# Fitting a nanobody to a glyoxalase family protein

A protein surface that mixes oily side chains with charged ones poses a double problem: a binder must cover the first kind without depriving the second of water or a suitable partner. The site here, on a glyoxalase family protein from Pediococcus, presented such a mixture to a 118-residue nanobody.

Target sequence: MNIREIDHITLTVADVARSERFYHEVFDMPILTDAPYPGVRAGKQRIYFTTKETQPAIAPAQPTSGSIALSLVAKNPMNEIVNHLKSYFVEIVDEPKQRQGTHGKVQSLLIKDPDGNVVEVANY

Starting nanobody: EVQLVESGGGLVQPGGSLTLSCAASGFTISKYDMAWYRQAPGKKRELVAGIRISGKPLYMDSVKGRFTISRDNAKNSVYLQMNSLRAEDTAVYYCAAREKYDPGYSYWGQGTLVTVSS

Backbone model:
Amino acid sequence: MNIREIDHITLTVADVARSERFYHEVFDMPILTDAPYPGVRAGKQRIYFTTKETQPAIAPAQPTSGSIALSLVAKNPMNEIVNHLKSYFVEIVDEPKQRQGTHGKVQSLLIKDPDGNVVEVANY
Amino acid sequence: EVQLVESGGGLVQPGGSLTLSCAASGFTISKYDMAWYRQAPGKKRELVAGIRISGKPLYMDSVKGRFTISRDNAKNSVYLQMNSLRAEDTAVYYCAAREKYDPGYSYWGQGTLVTVSS
Repeated sequence: MNIREIDHITLTVADVARSERFYHEVFDMPILTDAPYPGVRAGKQRIYFTTKETQPAIAPAQPTSGSIALSLVAKNPMNEIVNHLKSYFVEIVDEPKQRQGTHGKVQSLLIKDPDGNVVEVANY
Repeated sequence: EVQLVESGGGLVQPGGSLTLSCAASGFTISKYDMAWYRQAPGKKRELVAGIRISGKPLYMDSVKGRFTISRDNAKNSVYLQMNSLRAEDTAVYYCAAREKYDPGYSYWGQGTLVTVSS
């Protein structure tokens, strides 16, 4: 077995259109138009959105909104990330500091998305 | 009927001051983050300042130190004190309300024009 990368993830959200707007406007992630599920493109990966009501026949055991923490890597320096989030009136719930990323030390901050998921925004 | 109604706009000389008011009706602002946006001719609407449900303010760098946002939940109103006005502050100013962490705004006002000109 040789796993190369995560292909996509699916989040359970309260409102698909709201989540699409957030990730699209705040993170410049294109809204998917030719995919089997609603979502956005995050680099080479996809984030799909479902609700408790629109789960597939084979679903997570507990499709719960707000239960996810994820980290996004931006190429932007931290001051640009902060200014961008401010311009969208996004609250920074943990201010920029050095953290340990997958590939070494990063500068990163934490925000919450519309469902209360924790989103780290990191720059190596 | 839900409304946000801005007032206090007008013509002012550079270096002057204005106070904008936003009165809400049909809902209570106590459960909303409130914001002031502005739109100059030919430009995109941009955030100027916001104030959280908690009362914590946020200012864009272009207005920080010159503008002060406040909220009065008892009067169901939000204010923007604008000092040291510059020509680049000329715009239509809009009041808006949104739920916490919602990227969309539930309510927008009609706007009030501020012109800074000698």

Residues are numbered sequentially along each chain, without an antibody numbering scheme. At the start, the binder's CDR loops and framework met the target between Lys86 and Glu91, while CDR3 also reached target Lys112 and a helix bearing Arg18, Arg21 and Phe22.

All structures and outcomes were predicted by computer, and none was verified experimentally. A script chose the changes, and each candidate was compared with the working design, the best one up to that point.

## 1. p.Lys100His

Binder Lys100, in CDR3, only grazed target Glu91. The verdict on p.Lys100His was that predicted binding stayed about the same. Histidine formed a hydrogen bond to Glu91, but that bond may have done little more than replace one to water. The change was not kept.

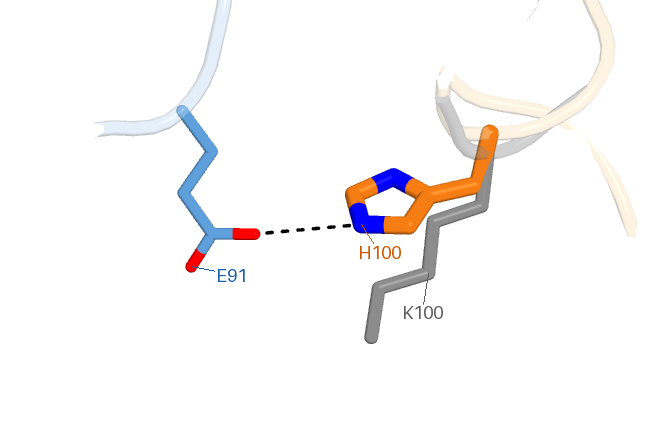
The p.Lys100His change beside target Glu91, with the old side chain gray, the new one orange and the target blue. Here and below, any dashes link polar atoms that lie close in one sampled model; the description keeps to bonds found in a majority of the models.

## 2. p.Asp102Gln

Binder Asp102, also in CDR3, rested against target Arg18. If tested, p.Asp102Gln would be expected to fall far behind the working design. The candidate could not be placed reliably on the target, so its contacts offered no explanation, although losing a negative charge beside an arginine was a plausible cost. Asp102 stayed.

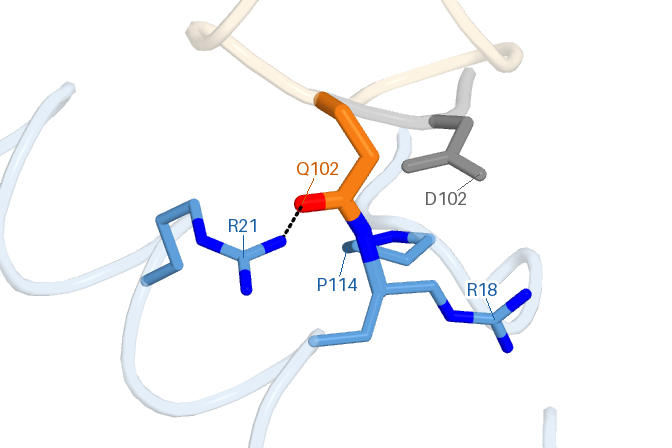
The p.Asp102Gln change with target Arg18, Arg21 and Pro114.

## 3. p.Gly104Asp

Gly104 in the binder's CDR3 had no lasting contact with the target. In the computational screen, p.Gly104Asp was predicted to strengthen binding. The new carboxylate formed a salt bridge with target Arg21, probably helping by giving that charge a partner where glycine offered no side chain. This candidate became the working design.

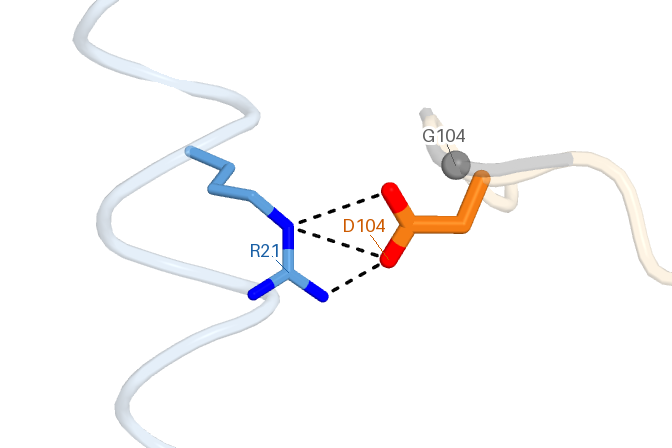
The p.Gly104Asp change with target Arg21.

## 4. p.Lys100Asn

Binder Lys100 still lay at the edge of target Glu91. Carrying p.Lys100Asn, the binder was expected to attach about as firmly as before. Asparagine also just brushed Glu91. Together with the histidine result, this suggested that little depended on the lysine's charge or length. The change was set aside.

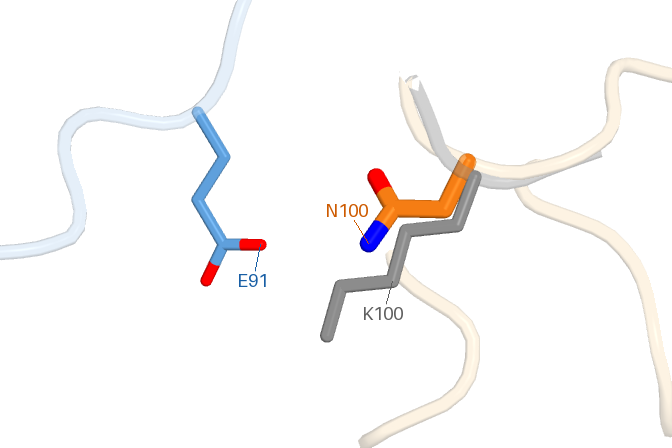
The p.Lys100Asn change with target Glu91.

## 5. p.Arg98Val

Binder Arg98, in CDR3, lay against target Phe89 and hydrogen-bonded to the backbone of Tyr88 and Phe89. The p.Arg98Val form was modelled as gripping less tightly.

Valine kept the Phe89 contact without the hydrogen bonds, and binder Pro103 lost touch with target Arg18 and Pro114. A short hydrocarbon apparently could not replace arginine's long reach and polar tip, so Arg98 was retained.

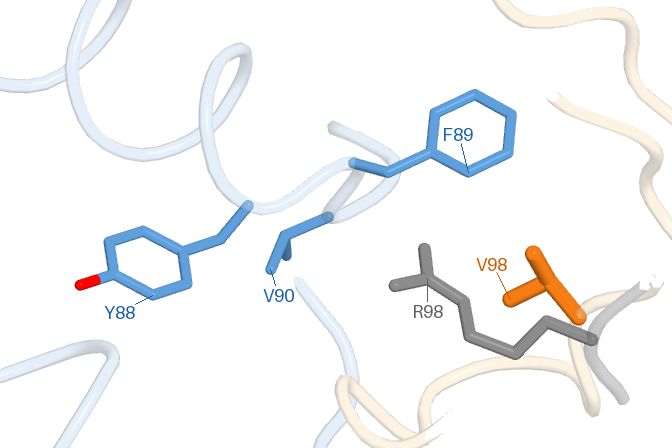
The p.Arg98Val change with target Tyr88, Phe89 and Val90.

## 6. p.Arg98Val/p.Pro103Gln

In the binder's CDR3, Arg98 bonded to the target backbone, while Pro103 touched target Arg18, Phe22 and Pro114. As far as predicted binding went, p.Arg98Val/p.Pro103Gln was detrimental.

Val98 again lacked the backbone bonds, Gln103 only skimmed target Glu25, Val26 and Tyr88, and binder Asp104 came near the like charge of Glu25. Valine alone had already been unfavorable, and glutamine evidently did not rescue it. Neither was kept.

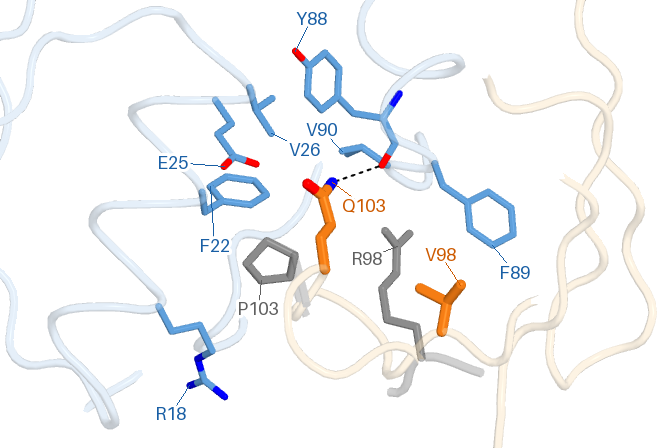
The p.Arg98Val/p.Pro103Gln changes with target residues including Phe22, Glu25, Tyr88 and Phe89.

## 7. p.Asp33Ile/p.Leu58Gln

Binder Asp33 in CDR1 and Leu58 in CDR2 both touched target Phe89, and Leu58 also met Lys86. For p.Asp33Ile/p.Leu58Gln, the computed verdict was far weaker binding.

Both replacements kept those contacts, and Gln58 added a hydrogen bond to the Lys86 backbone. CDR3 gained contacts too, but binder Met60 left target Lys86 and Ser87, and binder Arg52 left Glu91. The lost packing may have outweighed the gains, though neither change could be blamed individually. Both were dropped.

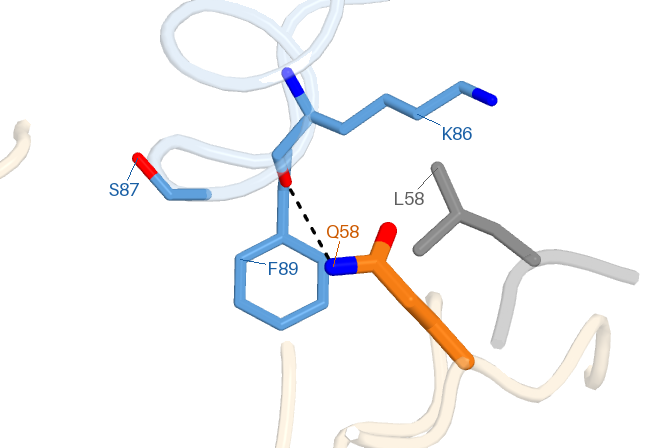
The p.Leu58Gln change with target Lys86, Ser87 and Phe89.

## 8. p.Arg52Ser/p.Tyr59Gly

In CDR2, binder Arg52 leaned on target Phe89 and Glu91 and hydrogen-bonded to the backbone of Phe89 and Val90. Binder Tyr59 made a backbone hydrogen bond to target Lys86. In a test, p.Arg52Ser/p.Tyr59Gly would be expected to trail the working design by a wide margin.

Ser52 scarcely reached Phe89, Gly59 held no steady contact, and the binder shifted. Its Lys56 gained a salt bridge with target Glu91, while its Arg98 traded its usual backbone partners for target Ser87. Removing both large side chains probably undermined the original fit, and the pair was discarded.

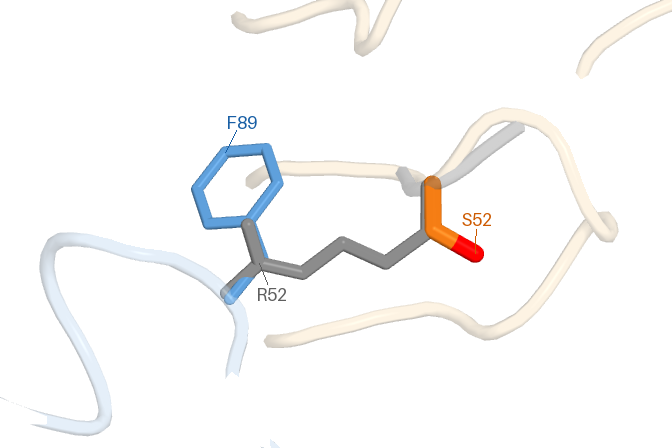
The p.Arg52Ser change with target Phe89, the old binder overlaid on the new pose.

## 9. p.Pro57Lys/p.Asp104Arg

Binder Pro57, in CDR2, had no stable target contact, whereas Asp104 paired with target Arg21. The screen predicted that p.Pro57Lys/p.Asp104Arg would weaken binding greatly.

Lys57 found no partner, and Arg104 placed a positive charge against Arg21, which now paired with binder Asp102. Charge repulsion was a likely cost, consistent with the earlier gain from aspartate, but losing proline's rigidity might also have mattered. The working design stood.

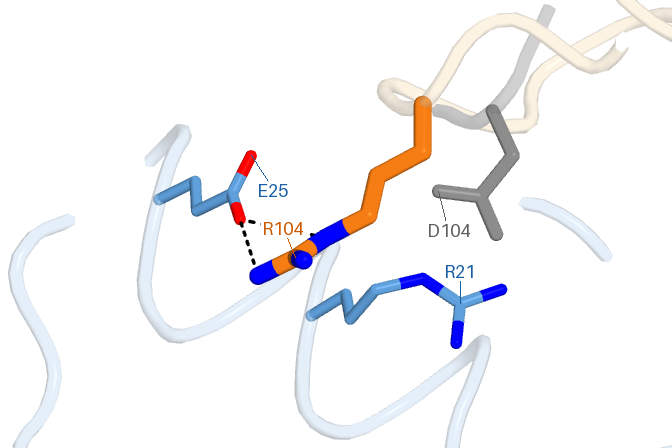
The p.Asp104Arg change with target Arg21 and Glu25.

## 10. p.Pro103Ile

Binder Pro103 sat against target Arg18, Phe22 and Pro114. With p.Pro103Ile, the binder was predicted to attach more firmly.

Isoleucine nestled against target Phe22, Glu25, Val26 and Tyr88. Its larger, branched side chain probably covered this mostly hydrophobic patch better, even though binder Asp33 lost contact with target Phe89. Ile103 joined Asp104 in the working design.

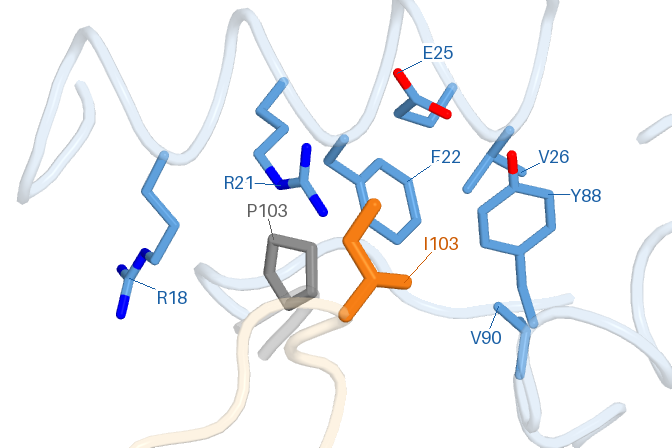
The p.Pro103Ile change with target residues including Phe22, Glu25, Val26 and Tyr88.

## 11. p.Glu99Asp/p.Ile103Thr

In CDR3, binder Glu99 just brushed target Arg18, and Ile103 covered the patch around target Phe22. In terms of modelled binding, p.Glu99Asp/p.Ile103Thr was strongly detrimental.

Asp99 made no lasting contact, Thr103 retained only Phe22, and binder Tyr59 lost its backbone bond to target Lys86. A smaller, more polar residue probably suited the patch poorly, although the effect of Asp99 could not be separated. Both changes were rejected.

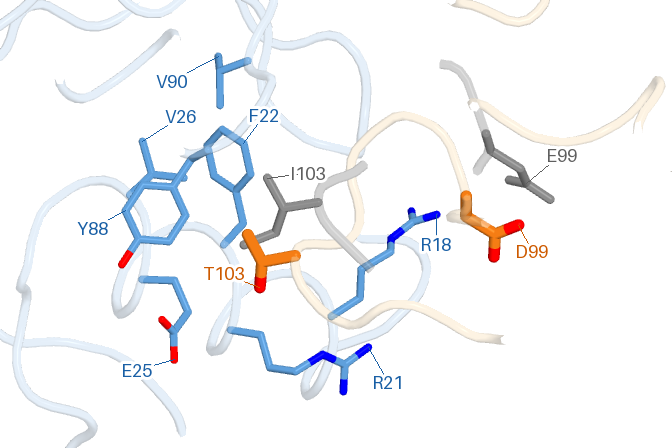
The p.Glu99Asp/p.Ile103Thr changes with target residues including Arg18, Phe22, Val26 and Tyr88.

## 12. p.Ile29Val/p.Arg52Phe

Binder Ile29, in CDR1, had no steady target contact. Binder Arg52 touched target Phe89 and Glu91 and bonded to the Phe89 backbone. The prediction for p.Ile29Val/p.Arg52Phe came out as better binding.

Val29 remained off the interface. Phe52 gave up the hydrogen bond but lay across target Phe89, Val90 and Glu91. Nearby, binder Ser54 gained a hydrogen bond to Glu91, and binder Lys56 to the backbone of target Ile92. Aromatic packing and a closer CDR2 fit seemed the likeliest explanation, though neither change was tried alone. Both were carried forward.

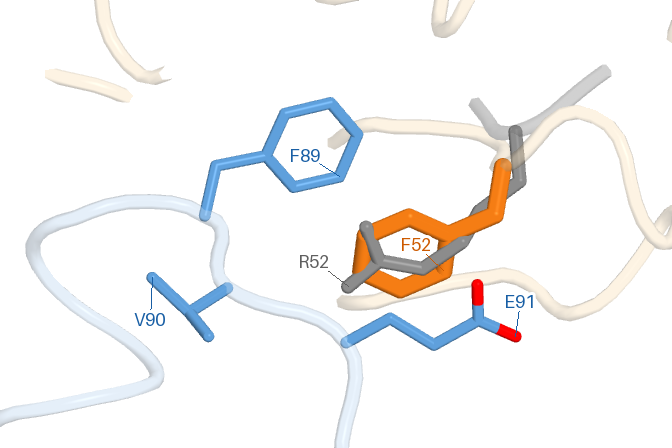
The p.Arg52Phe change with target Phe89, Val90 and Glu91.

## 13. p.Asp33Tyr/p.Ile103Val

Binder Asp33 was back against target Phe89, and Ile103 now touched target Arg21, Phe22, Glu25 and Val26. Put to a test, p.Asp33Tyr/p.Ile103Val would be expected to finish behind the working design.

Tyr33 kept Phe89 and hydrogen-bonded to target Glu91, but binder Ser54 and Lys56 lost their hydrogen bonds. Val103 reached only Arg21 and Phe22. Either a disturbed CDR2 or poorer coverage of the helix could have been responsible, and neither change was adopted.

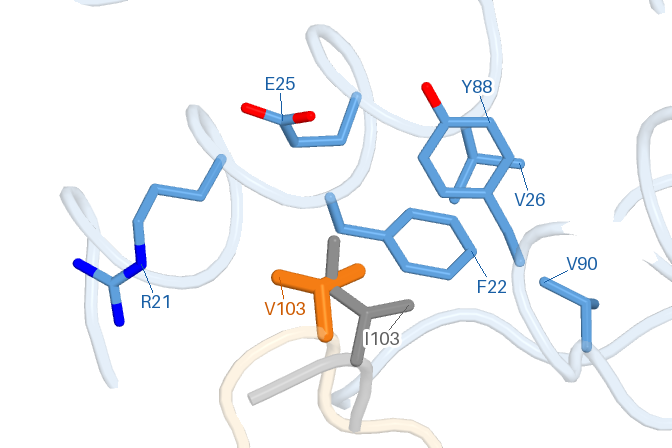
The p.Ile103Val change with target residues including Arg21, Phe22, Glu25 and Val26.

## 14. p.Tyr105His

Binder Tyr105, in CDR3, made only glancing contact with target Phe89. In the screen, p.Tyr105His was predicted to weaken binding.

Histidine's contact was similarly faint, yet binder Leu58, Ile103 and Asp104 lost packing against target Phe89, Val26 and Arg21, respectively. The local contact did not explain the result; tyrosine may have supported the binding surface indirectly. It stayed in place.

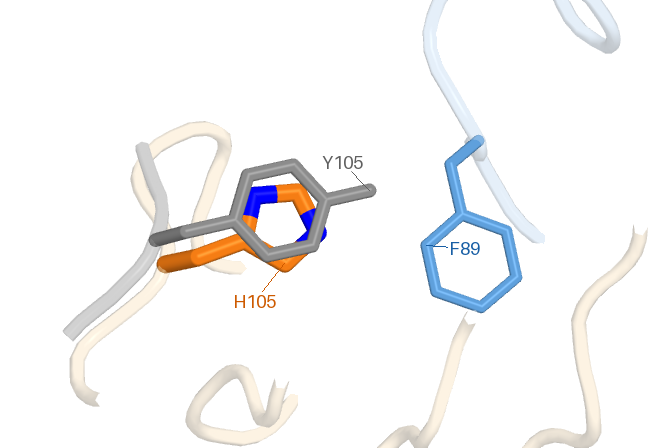
The p.Tyr105His change with target Phe89.

## 15. p.Arg98Pro

Binder Arg98 still rested on target Phe89 and bonded to the backbone there and at Tyr88. Bearing p.Arg98Pro, the binder was expected to attach far less firmly.

Like valine, proline touched Phe89 but could not supply the hydrogen bonds. Binder Tyr101 also left target Lys112 and Gly116, and binder Asp102 left Arg18, suggesting that proline's constrained backbone additionally distorted CDR3. The change was dropped.

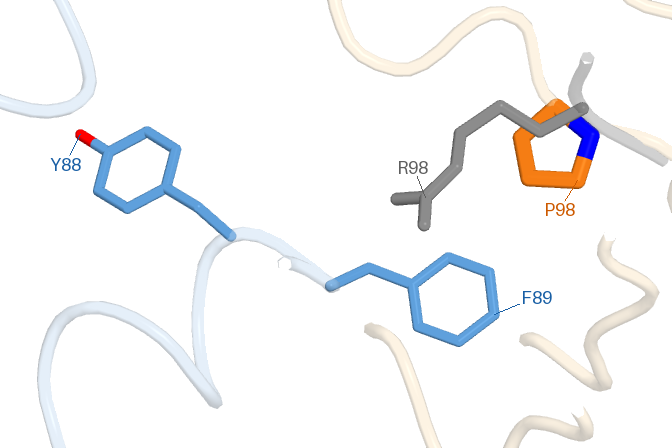
The p.Arg98Pro change with target Tyr88 and Phe89.

## 16. p.Ile51Val

Binder Ile51, in CDR2, hardly reached target Phe89. The p.Ile51Val form was computed to grip about as tightly as the working design. Valine's contact was equally marginal, so the missing carbon probably contributed little to the interface. Ile51 was retained.

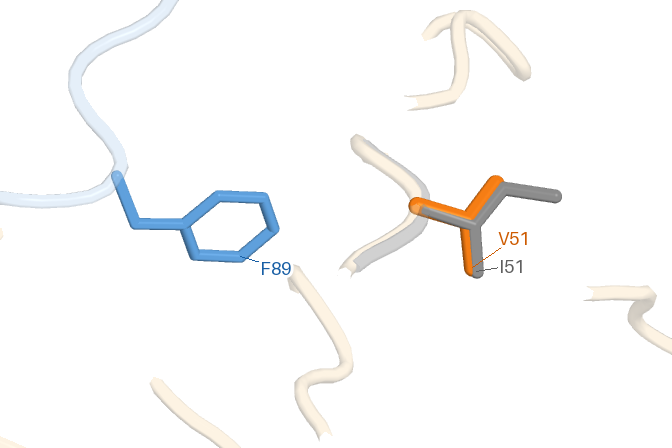
The p.Ile51Val change with target Phe89.

## 17. p.Phe52Tyr/p.Asp102Glu

Binder Phe52 covered target Phe89, Val90 and Glu91, while binder Asp102 lay against target Arg18. For predicted binding, p.Phe52Tyr/p.Asp102Glu was unfavorable.

Tyr52 added a hydrogen bond to the Val90 backbone, and Glu102 a salt bridge with Arg18. However, binder Asp61 lost its salt bridge with target Lys86, and binder Asp104 its packing against Arg21. The longer side chains may have gained local bonds at the expense of the wider fit, though their separate effects were unknown. Neither was kept.

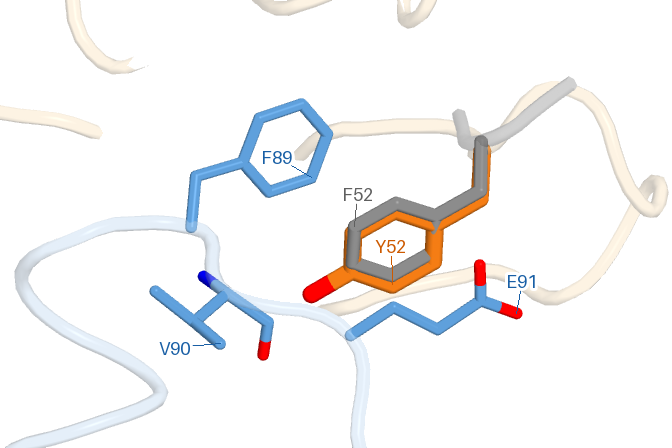
The p.Phe52Tyr change with target Phe89, Val90 and Glu91.

## The resulting design and the target's preferences

The best design overall was candidate 12, carrying p.Ile29Val/p.Arg52Phe/p.Pro103Ile/p.Gly104Asp. It was predicted to bind far better than the starting nanobody, with a confidently modelled interface.

Final sequence: EVQLVESGGGLVQPGGSLTLSCAASGFTVSKYDMAWYRQAPGKKRELVAGIFISGKPLYMDSVKGRFTISRDNAKNSVYLQMNSLRAEDTAVYYCAAREKYDIDYSYWGQGTLVTVSS

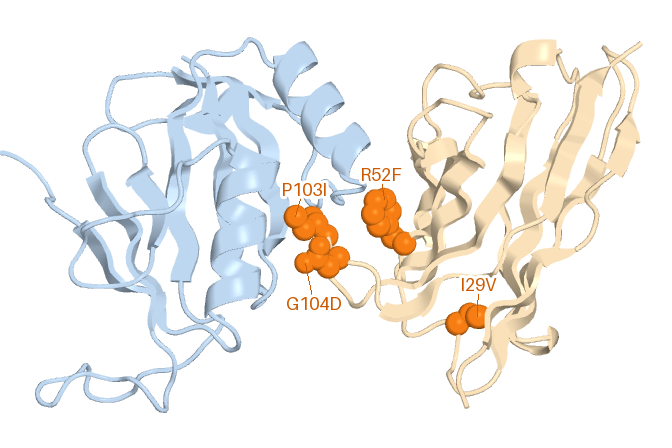
The final complex, with the target pale blue, the binder pale orange and the side chains that differ from the start as orange spheres.

The predictions favored a binder that surrounded target Phe89, here with Asp33, Ala35, Leu47, Phe52, Leu58 and Arg98. At binder position 98 they favored arginine, which also reached the target backbone. At position 52 they favored phenylalanine, though only ever in company with Val29. Polar contacts bordered this core: binder Ser54 met target Glu91, Lys56 met target Ile92 and Glu95, and Asp61 met target Lys86.

Along the target helix, the predictions favored a bulky hydrophobic residue between two acids: binder Ile103 over target Phe22 and Val26, Asp102 beside target Arg18, and Asp104 paired with target Arg21. They also preferred tyrosine to histidine at binder position 105, while positions 51 and 100 tolerated the changes tried.

The predictions argued against removing the binder's Arg98 or replacing its Asp102 with a neutral amide. Less directly, through paired changes, they disfavored a positive charge at 104, a smaller or polar residue at 103, and a small one at 52. An added hydrogen bond or salt bridge was no guarantee of better predicted binding, especially when established contacts were lost elsewhere.